# Mutating a nanobody against a BMC domain protein

The target is a BMC domain-containing protein from Actinomycetes. The surface that the nanobody covers combines a strand whose backbone is open to hydrogen bonding, the end of a helix with the loop that follows it, and part of a second helix. Hydrophobic side chains make up much of this surface, alongside several polar and charged ones.

Target sequence: MDPMSDKARIIQEFVPGKQVTLAHIIANADQQLFAKIGLMDKTAGSVAVLTLTPGEAAIIGGDIATKSSAVQLAYVDRFSGSLLLVGQLSDIETAVRDVVDTLRDVLGFTPAPITRT

Starting nanobody sequence: EVQLVESGGGLVQPGGSLRLSCAASGRTVDDLSMAWFRQAPGQEREFVAGIIAGGTATLYADSVRGRFTNSRDNSKNTLYLQMNSLRAEDTAVYYCAATDSDEYVFLSLRKSYKYWGQGTLVTVSS

Backbone model:
Amino acid sequence: MDPMSDKARIIQEFVPGKQVTLAHIIANADQQLFAKIGLMDKTAGSVAVLTLTPGEAAIIGGDIATKSSAVQLAYVDRFSGSLLLVGQLSDIETAVRDVVDTLRDVLGFTPAPITRT
Amino acid sequence: EVQLVESGGGLVQPGGSLRLSCAASGRTVDDLSMAWFRQAPGQEREFVAGIIAGGTATLYADSVRGRFTNSRDNSKNTLYLQMNSLRAEDTAVYYCAATDSDEYVFLSLRKSYKYWGQGTLVTVSS
Repeated sequence: MDPMSDKARIIQEFVPGKQVTLAHIIANADQQLFAKIGLMDKTAGSVAVLTLTPGEAAIIGGDIATKSSAVQLAYVDRFSGSLLLVGQLSDIETAVRDVVDTLRDVLGFTPAPITRT
Repeated sequence: EVQLVESGGGLVQPGGSLRLSCAASGRTVDDLSMAWFRQAPGQEREFVAGIIAGGTATLYADSVRGRFTNSRDNSKNTLYLQMNSLRAEDTAVYYCAATDSDEYVFLSLRKSYKYWGQGTLVTVSS
């Protein structure tokens, strides 16, 4: 029997203190939002906000997201673990799902539901 | 303490290319989040492109996305902006900006940046 396989499965399911605390998509953000973050020539698009614990995971989340689709990283905060993605809705949905799934499956994070407005 | 010096501006025809350089001193460019802003006469300074400290993730204004490429050369401690397919609307003074904050950065906000260069003029004229 392979007792290391059983132990590894148990250890990797969820790691305490690692979690996605927010995964939210604003499907139809308007010019006012983009202007407030300094993207003055952007009139429409989608935005995702993620908050990750520990805060250093924001870099990992940003890397996963920008490699998974054509989203761009507009904000990162390694202290709070927050990041903000901008892009088209389909790209944003792909990136957010990939971030949540990869953090859960590879790094043992507790996931959060992806919410939408 | 951080000083930024832009160069590479000039006169170019529409459809042409220029590469701007921003030489940094006082800190390594890899430790800085950096951006390019531009200001046309009578206009406010607007965001062009930004790059996050320690990484390659770059945010572009929609008006330049696909035409401009922002990149870092750590060996020369320099940020570059490769500008292709230039248009008359790209005429402006281009400023390099940087911040050494490692906790948070909104790449496209002017107030994120603590250090600024003197600017280099780009004129696109037919």

Residues are numbered sequentially along each chain, not by an antibody scheme. All structures and binding outcomes here are computer predictions, not measurements.

In the starting model, the binder's CDR3 runs along the target strand, with Val105 and Leu107 forming backbone hydrogen bonds to target Val76 and Ala74. In CDR2, Ile52, Ala57 and Leu59 rest against the same strand. The framework also takes part: Phe47 meets target Leu39, and Asp62 forms a salt bridge with target Lys42.

Each mutant is made from, and compared with, the best design so far, called the reference. Mutations are always in the binder.

Mutant 1. The predicted verdict on L59V is greatly reduced binding. Leu59 in CDR2 lies against target Leu39, Gln72 and Ala74, bridging the loop and the strand. Valine is shorter and branches nearer the backbone, so it may fail to span that gap, though the mutant cannot be placed reliably enough to tell. The starting design remains the reference.

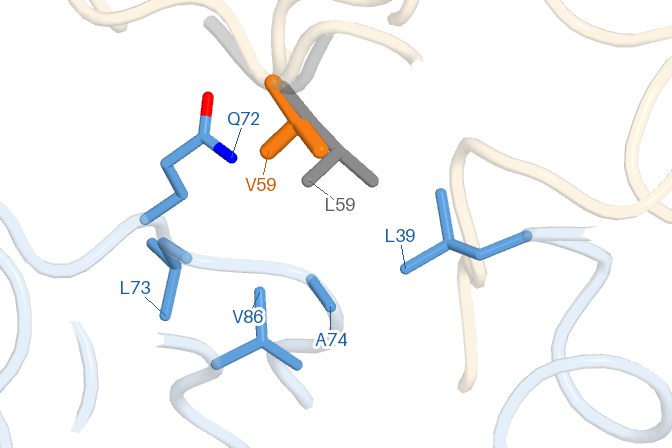
L59V overlaid on the earlier pose, with the old side chain in gray, the new one in orange, and target Leu39, Gln72 and Ala74 among the residues in blue. The close-ups each come from a single predicted structure, whose polar contacts are dashed; the description keeps to bonds found in a majority of the models.

Mutant 2. With S108R, predicted binding comes out far weaker than for the reference. Ser108 in CDR3 hydrogen-bonds to the backbone of target Ile37 and sits against Gly38 and Leu39. The arginine mutant has no dependable binding geometry. A long, charged side chain probably lacks room so near the target's main chain, and serine stays.

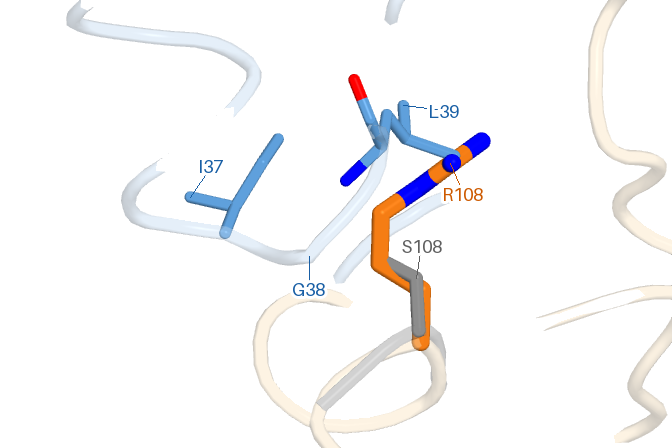
S108R overlaid on the earlier pose, beside target Ile37, Gly38 and Leu39.

Mutant 3. In the L59E mutant, the modelled interaction is greatly weakened. The binder adopts a different pose, in which Glu59 meets target Ala27 and Leu89 instead of Leu39, Gln72 and Ala74. The cost of burying a carboxylate in the original, largely nonpolar site is a plausible cause. The mutation is dropped.

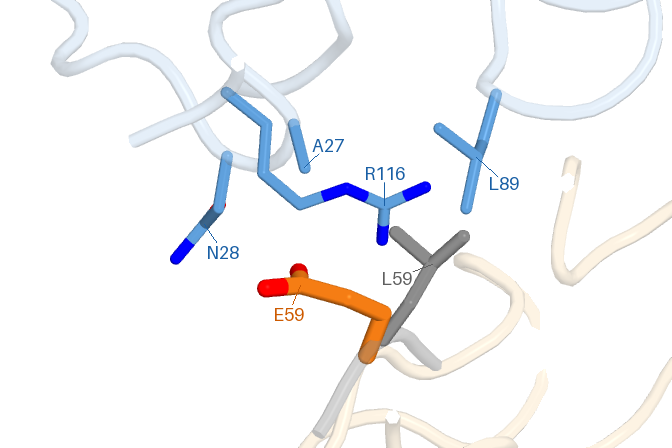
L59E with the earlier binder overlaid on the new pose, near target Ala27 and Leu89.

Mutant 4. Computationally, the binder carrying L59A binds far less favorably than the reference. No trustworthy complex emerges, but a methyl group is unlikely to fill the space that leucine occupies between target Leu39 and Ala74. Taken with valine, this suggests that being nonpolar is not enough here and that reach matters too. Leu59 stays.

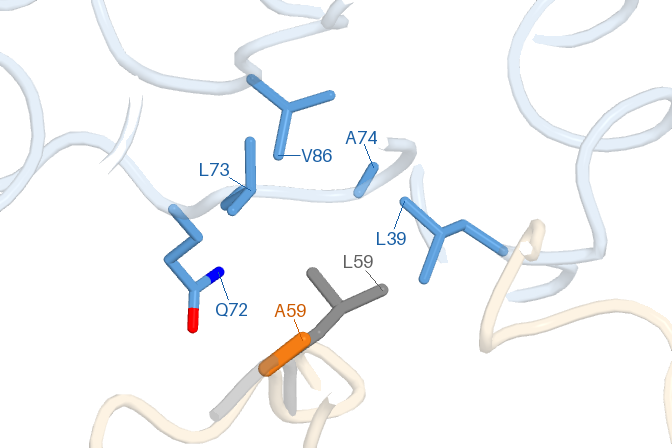
L59A overlaid on the earlier pose, near target Leu39, Gln72 and Ala74.

Mutant 5. The verdict on S108A is improved predicted binding. Alanine gives up the hydrogen bond to the backbone of target Ile37 but still fits against Gly38 and Leu39, and the neighboring binder residue, Leu109, gains contact with Gly38. A hydroxyl must shed water to enter an interface, and its hydrogen bond may be worth less here than snug nonpolar packing. S108A joins the reference.

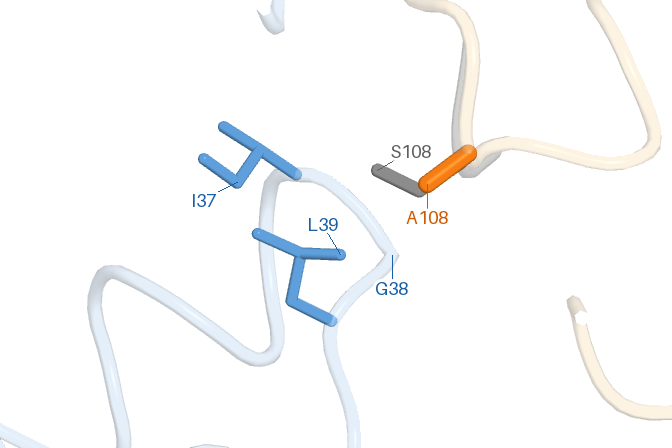
S108A beside target Ile37, Gly38 and Leu39.

Mutant 6. With L109A, computed binding comes out weaker than for the reference. Leu109 in CDR3 covers target Ile37 and Gly38 at the end of the helix, whereas alanine only grazes them. The loss of buried surface probably accounts for the decline, and leucine is retained.

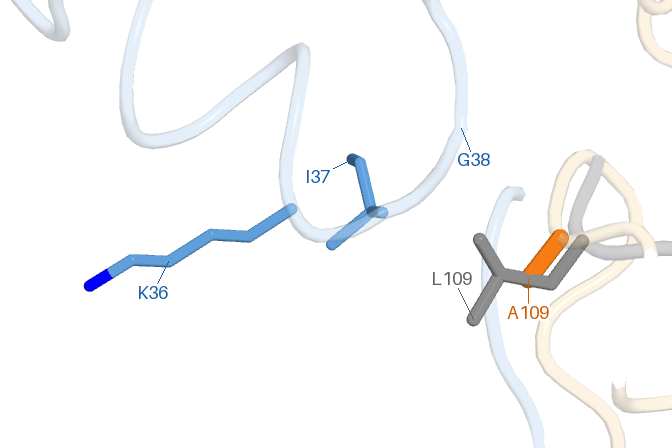
L109A beside target Lys36, Ile37 and Gly38.

Mutant 7. In the S101G mutant, the predicted interaction is strengthened. Ser101 in CDR3 has no consistent contact with the target, and glycine only brushes target Arg78. Elsewhere, binder Ile52 gains packing against target Leu73. The local contacts explain little, although glycine allows backbone angles that other residues disfavor and may let the loop settle more comfortably. S101G is carried forward with S108A.

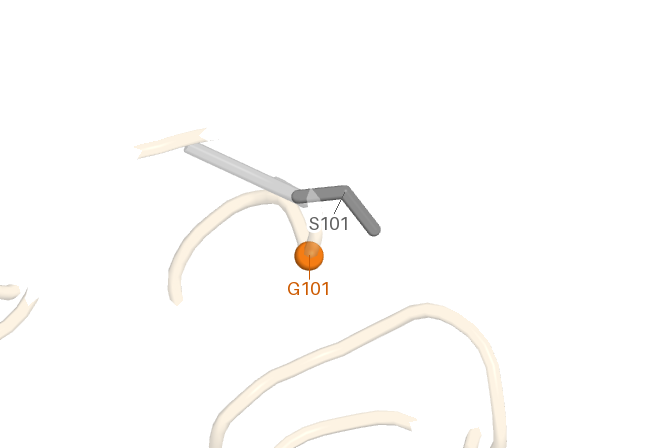
S101G, with no target residue near enough to be drawn.

Mutant 8. Computationally, the binder carrying L59F binds far less favorably than the reference. The pose shifts, and phenylalanine finds no lasting contact to replace those of leucine. Binder Phe47 also loses target Leu39, while binder Asp62 and Ser63 lose their backbone hydrogen bonds to target Asp41. The rigid ring seems too bulky for the site, displacing the framework along with it. The reference is unchanged.

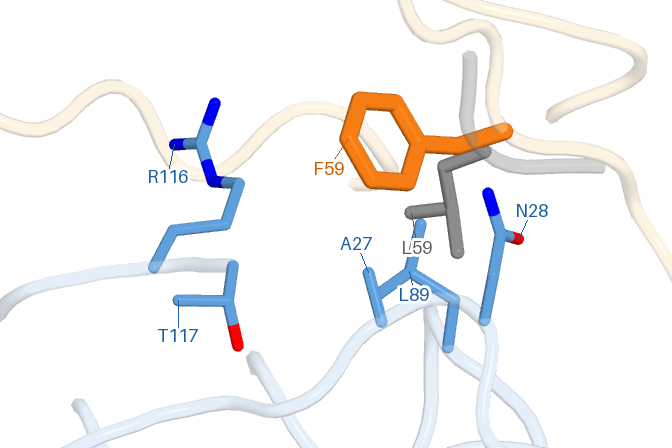
L59F with the earlier binder overlaid on the new pose, near target Ala27, Asn28 and Leu89.

Mutant 9. The predicted verdict on Y104P is improved binding. Tyrosine and proline at this CDR3 position both lie against target Tyr75 and Asp77, so the contacts alone do not explain the gain. Proline restricts the backbone and might help shape the loop just before binder Val105 pairs with the target strand. Alternatively, shedding the large ring may ease the fit. Y104P enters the reference alongside S101G and S108A.

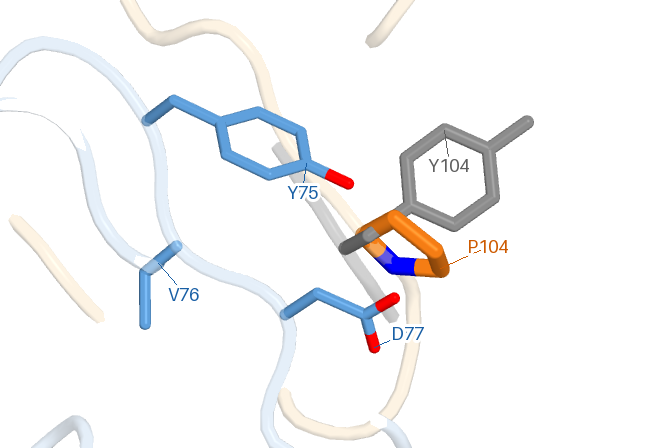
Y104P beside target Tyr75, Val76 and Asp77.

Mutant 10. With T58I, predicted binding comes out about equal to the reference. Thr58 in CDR2 makes only glancing contact with target Gln72 and Leu73, and isoleucine merely skims Gln72. Extra hydrophobic surface presumably earns little when it is not buried against the target. Threonine is kept.

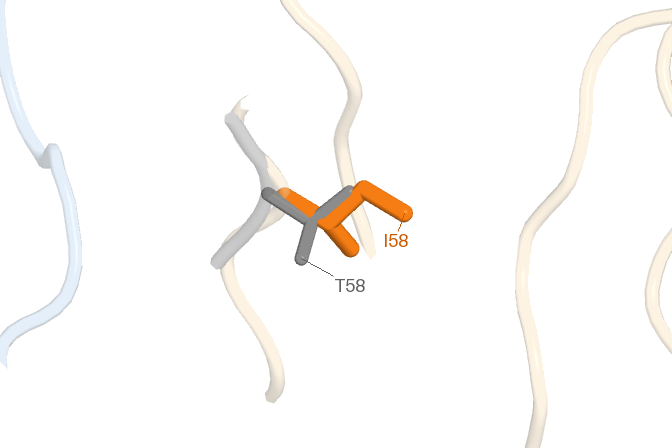
T58I, with no target residue close enough to appear.

Mutant 11. In the P104L mutant, the modelled interaction is greatly weakened. Pro104 rests on target Tyr75 and Asp77, but the leucine mutant has no convincing placement from which to read contacts. Size alone is an unlikely explanation, since the larger tyrosine is accommodated in the starting design. Leucine's branched shape may suit the site poorly or favor another loop conformation. Proline stays.

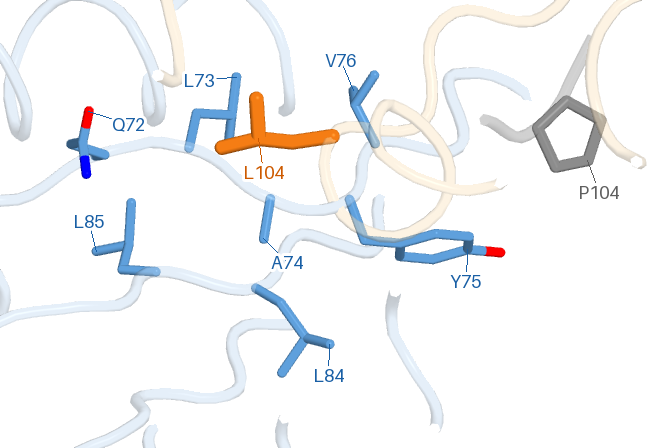
P104L overlaid on the earlier pose, near target Leu73, Tyr75, Val76 and Leu84.

Mutant 12. Computationally, the binder carrying A108L binds much less favorably than the reference. Leucine still contacts target Gly38 and Leu39, and binder Thr56 gains a hydrogen bond to target Asp63. However, binder Phe47 and Leu59 both lose target Leu39, and binder Asp62 loses its backbone hydrogen bond to target Asp41. The larger side chain appears to act as a wedge, holding its own contacts at the expense of others. Alanine is retained.

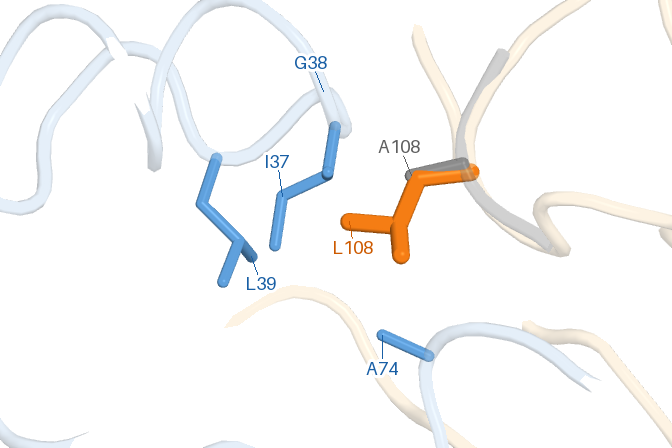
A108L among target Ile37, Gly38, Leu39 and Ala74.

Mutant 13. The verdict on I52T is sharply reduced predicted binding. Ile52 in CDR2 sits on a hydrophobic patch formed by target Leu73 and Val76. Threonine keeps the branching but is shorter and carries a hydroxyl, so it probably covers that patch poorly. Its own binding geometry is too uncertain to confirm this, and the mutation is discarded.

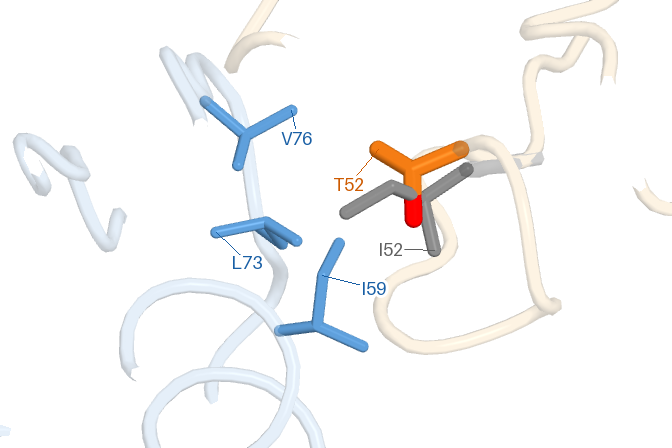
I52T overlaid on the earlier pose, near target Ile59, Leu73 and Val76.

Mutant 14. With A108I, computed binding comes out far weaker than for the reference. Alanine fits against target Gly38 and Leu39, whereas isoleucine yields no reliable complex. Arginine, leucine and isoleucine differ in charge and shape, yet all are much larger than serine or alanine, which points to a size limit. Ala108 stays.

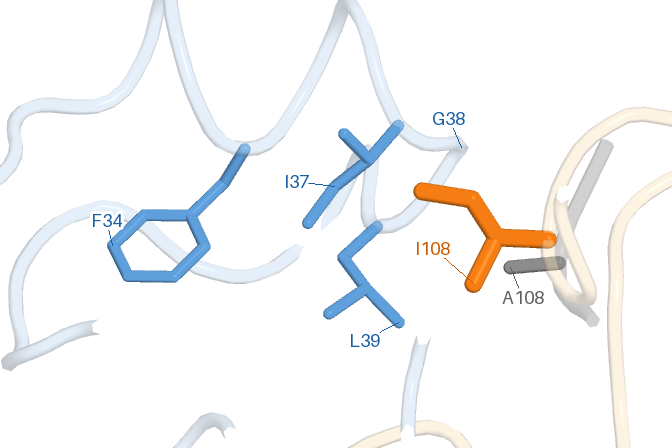
A108I overlaid on the earlier pose, near target Phe34, Ile37, Gly38 and Leu39.

Mutant 15. In the L109H mutant, the predicted interaction is preserved. Histidine keeps leucine's packing against target Ile37, though not against Gly38. Set beside the loss with alanine, this suggests that position 109 needs enough bulk to reach Ile37 but can accept some polarity. With no clear gain, the reference keeps leucine.

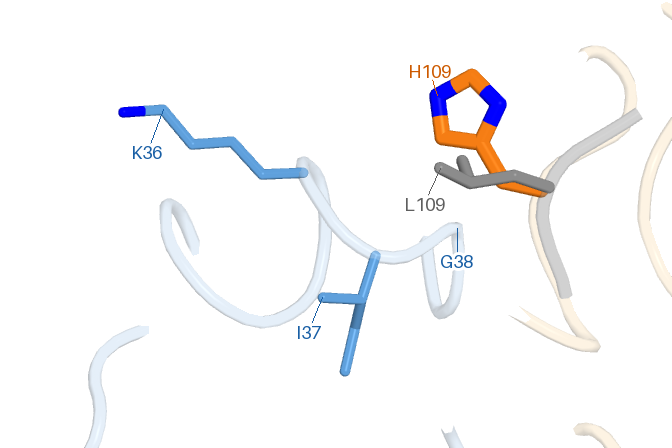
L109H beside target Lys36, Ile37 and Gly38.

Mutant 16. Computationally, the binder carrying P104D binds comparably to the reference. Aspartate maintains contact with target Tyr75 and Asp77 and adds a hydrogen bond to Tyr75. It also brings its negative charge close to that of Asp77, so the new bond and the repulsion may roughly cancel. Proline is retained.

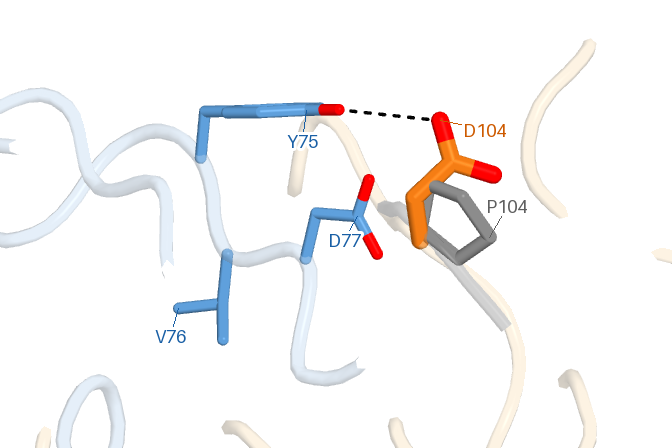
P104D beside target Tyr75, Val76 and Asp77.

Mutant 17. The predicted verdict on L107D is greatly reduced binding. Leu107 in CDR3 pairs backbone to backbone with target Ala74, and the aspartate mutant cannot be positioned with any certainty. Aspartate has the same backbone groups, so that bond alone does not explain the loss. Its charge and low preference for strands may unsettle the paired segment. Leucine stays.

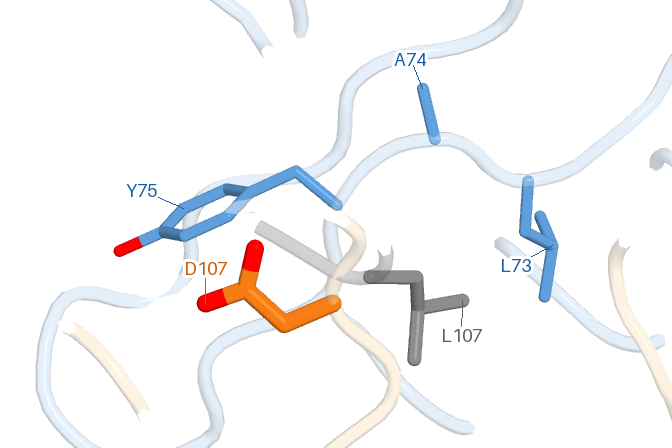
L107D beside target Leu73, Ala74 and Tyr75.

Mutant 18. With P104S, predicted binding comes out about level with the reference. Serine lies against target Tyr75 and Asp77, as proline does. Since serine and aspartate both match proline, its rigidity seems unnecessary, and a compact side chain is the likelier common advantage. The reference keeps Pro104.

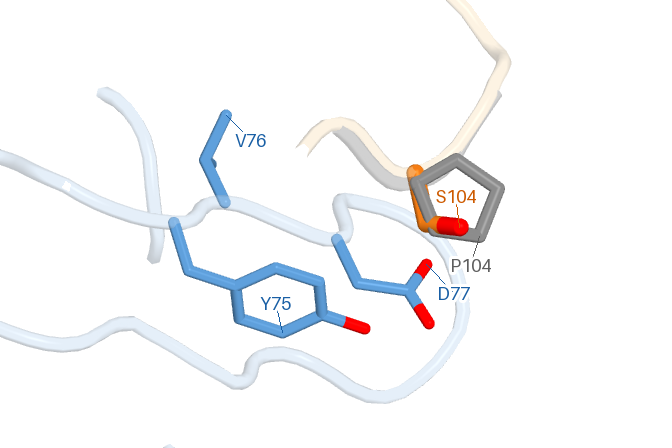
P104S beside target Tyr75, Val76 and Asp77.

The best design overall carries S101G, Y104P and S108A. It is predicted to bind far better than the starting nanobody, and its interface is modelled with confidence.

Final sequence: EVQLVESGGGLVQPGGSLRLSCAASGRTVDDLSMAWFRQAPGQEREFVAGIIAGGTATLYADSVRGRFTNSRDNSKNTLYLQMNSLRAEDTAVYYCAATDGDEPVFLALRKSYKYWGQGTLVTVSS

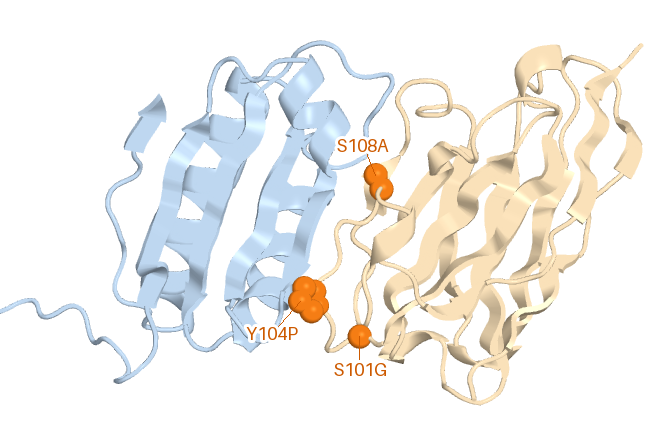
The whole final complex, with the target in pale blue, the binder in pale orange, and S101G, Y104P and S108A as orange spheres.

Against this target, the predictions favor a binder that pairs with the exposed strand and surrounds it with closely fitted nonpolar side chains. In the final model, binder Val105 and Leu107 bond to the backbone of target Val76 and Ala74, while binder Phe106 bridges target Ile37 and Tyr75. The framework adds packing through Phe47 and polar contacts through Tyr60, Asp62, Ser63 and Arg65, although no mutant tests these framework residues.

On the binder, the predictions favor leucine at 59, isoleucine at 52 and leucine at 107, with a small alanine at 108 against the target loop. Position 104 does best with a compact residue such as proline, serine or aspartate, and glycine is preferred to serine at 101. Position 109 needs enough reach to cover target Ile37, which leucine and histidine both provide. The changes they argue against are shrinking, enlarging or charging Leu59, putting threonine at 52 or aspartate at 107, placing leucine at 104, trimming 109 to alanine, and adding bulk at 108.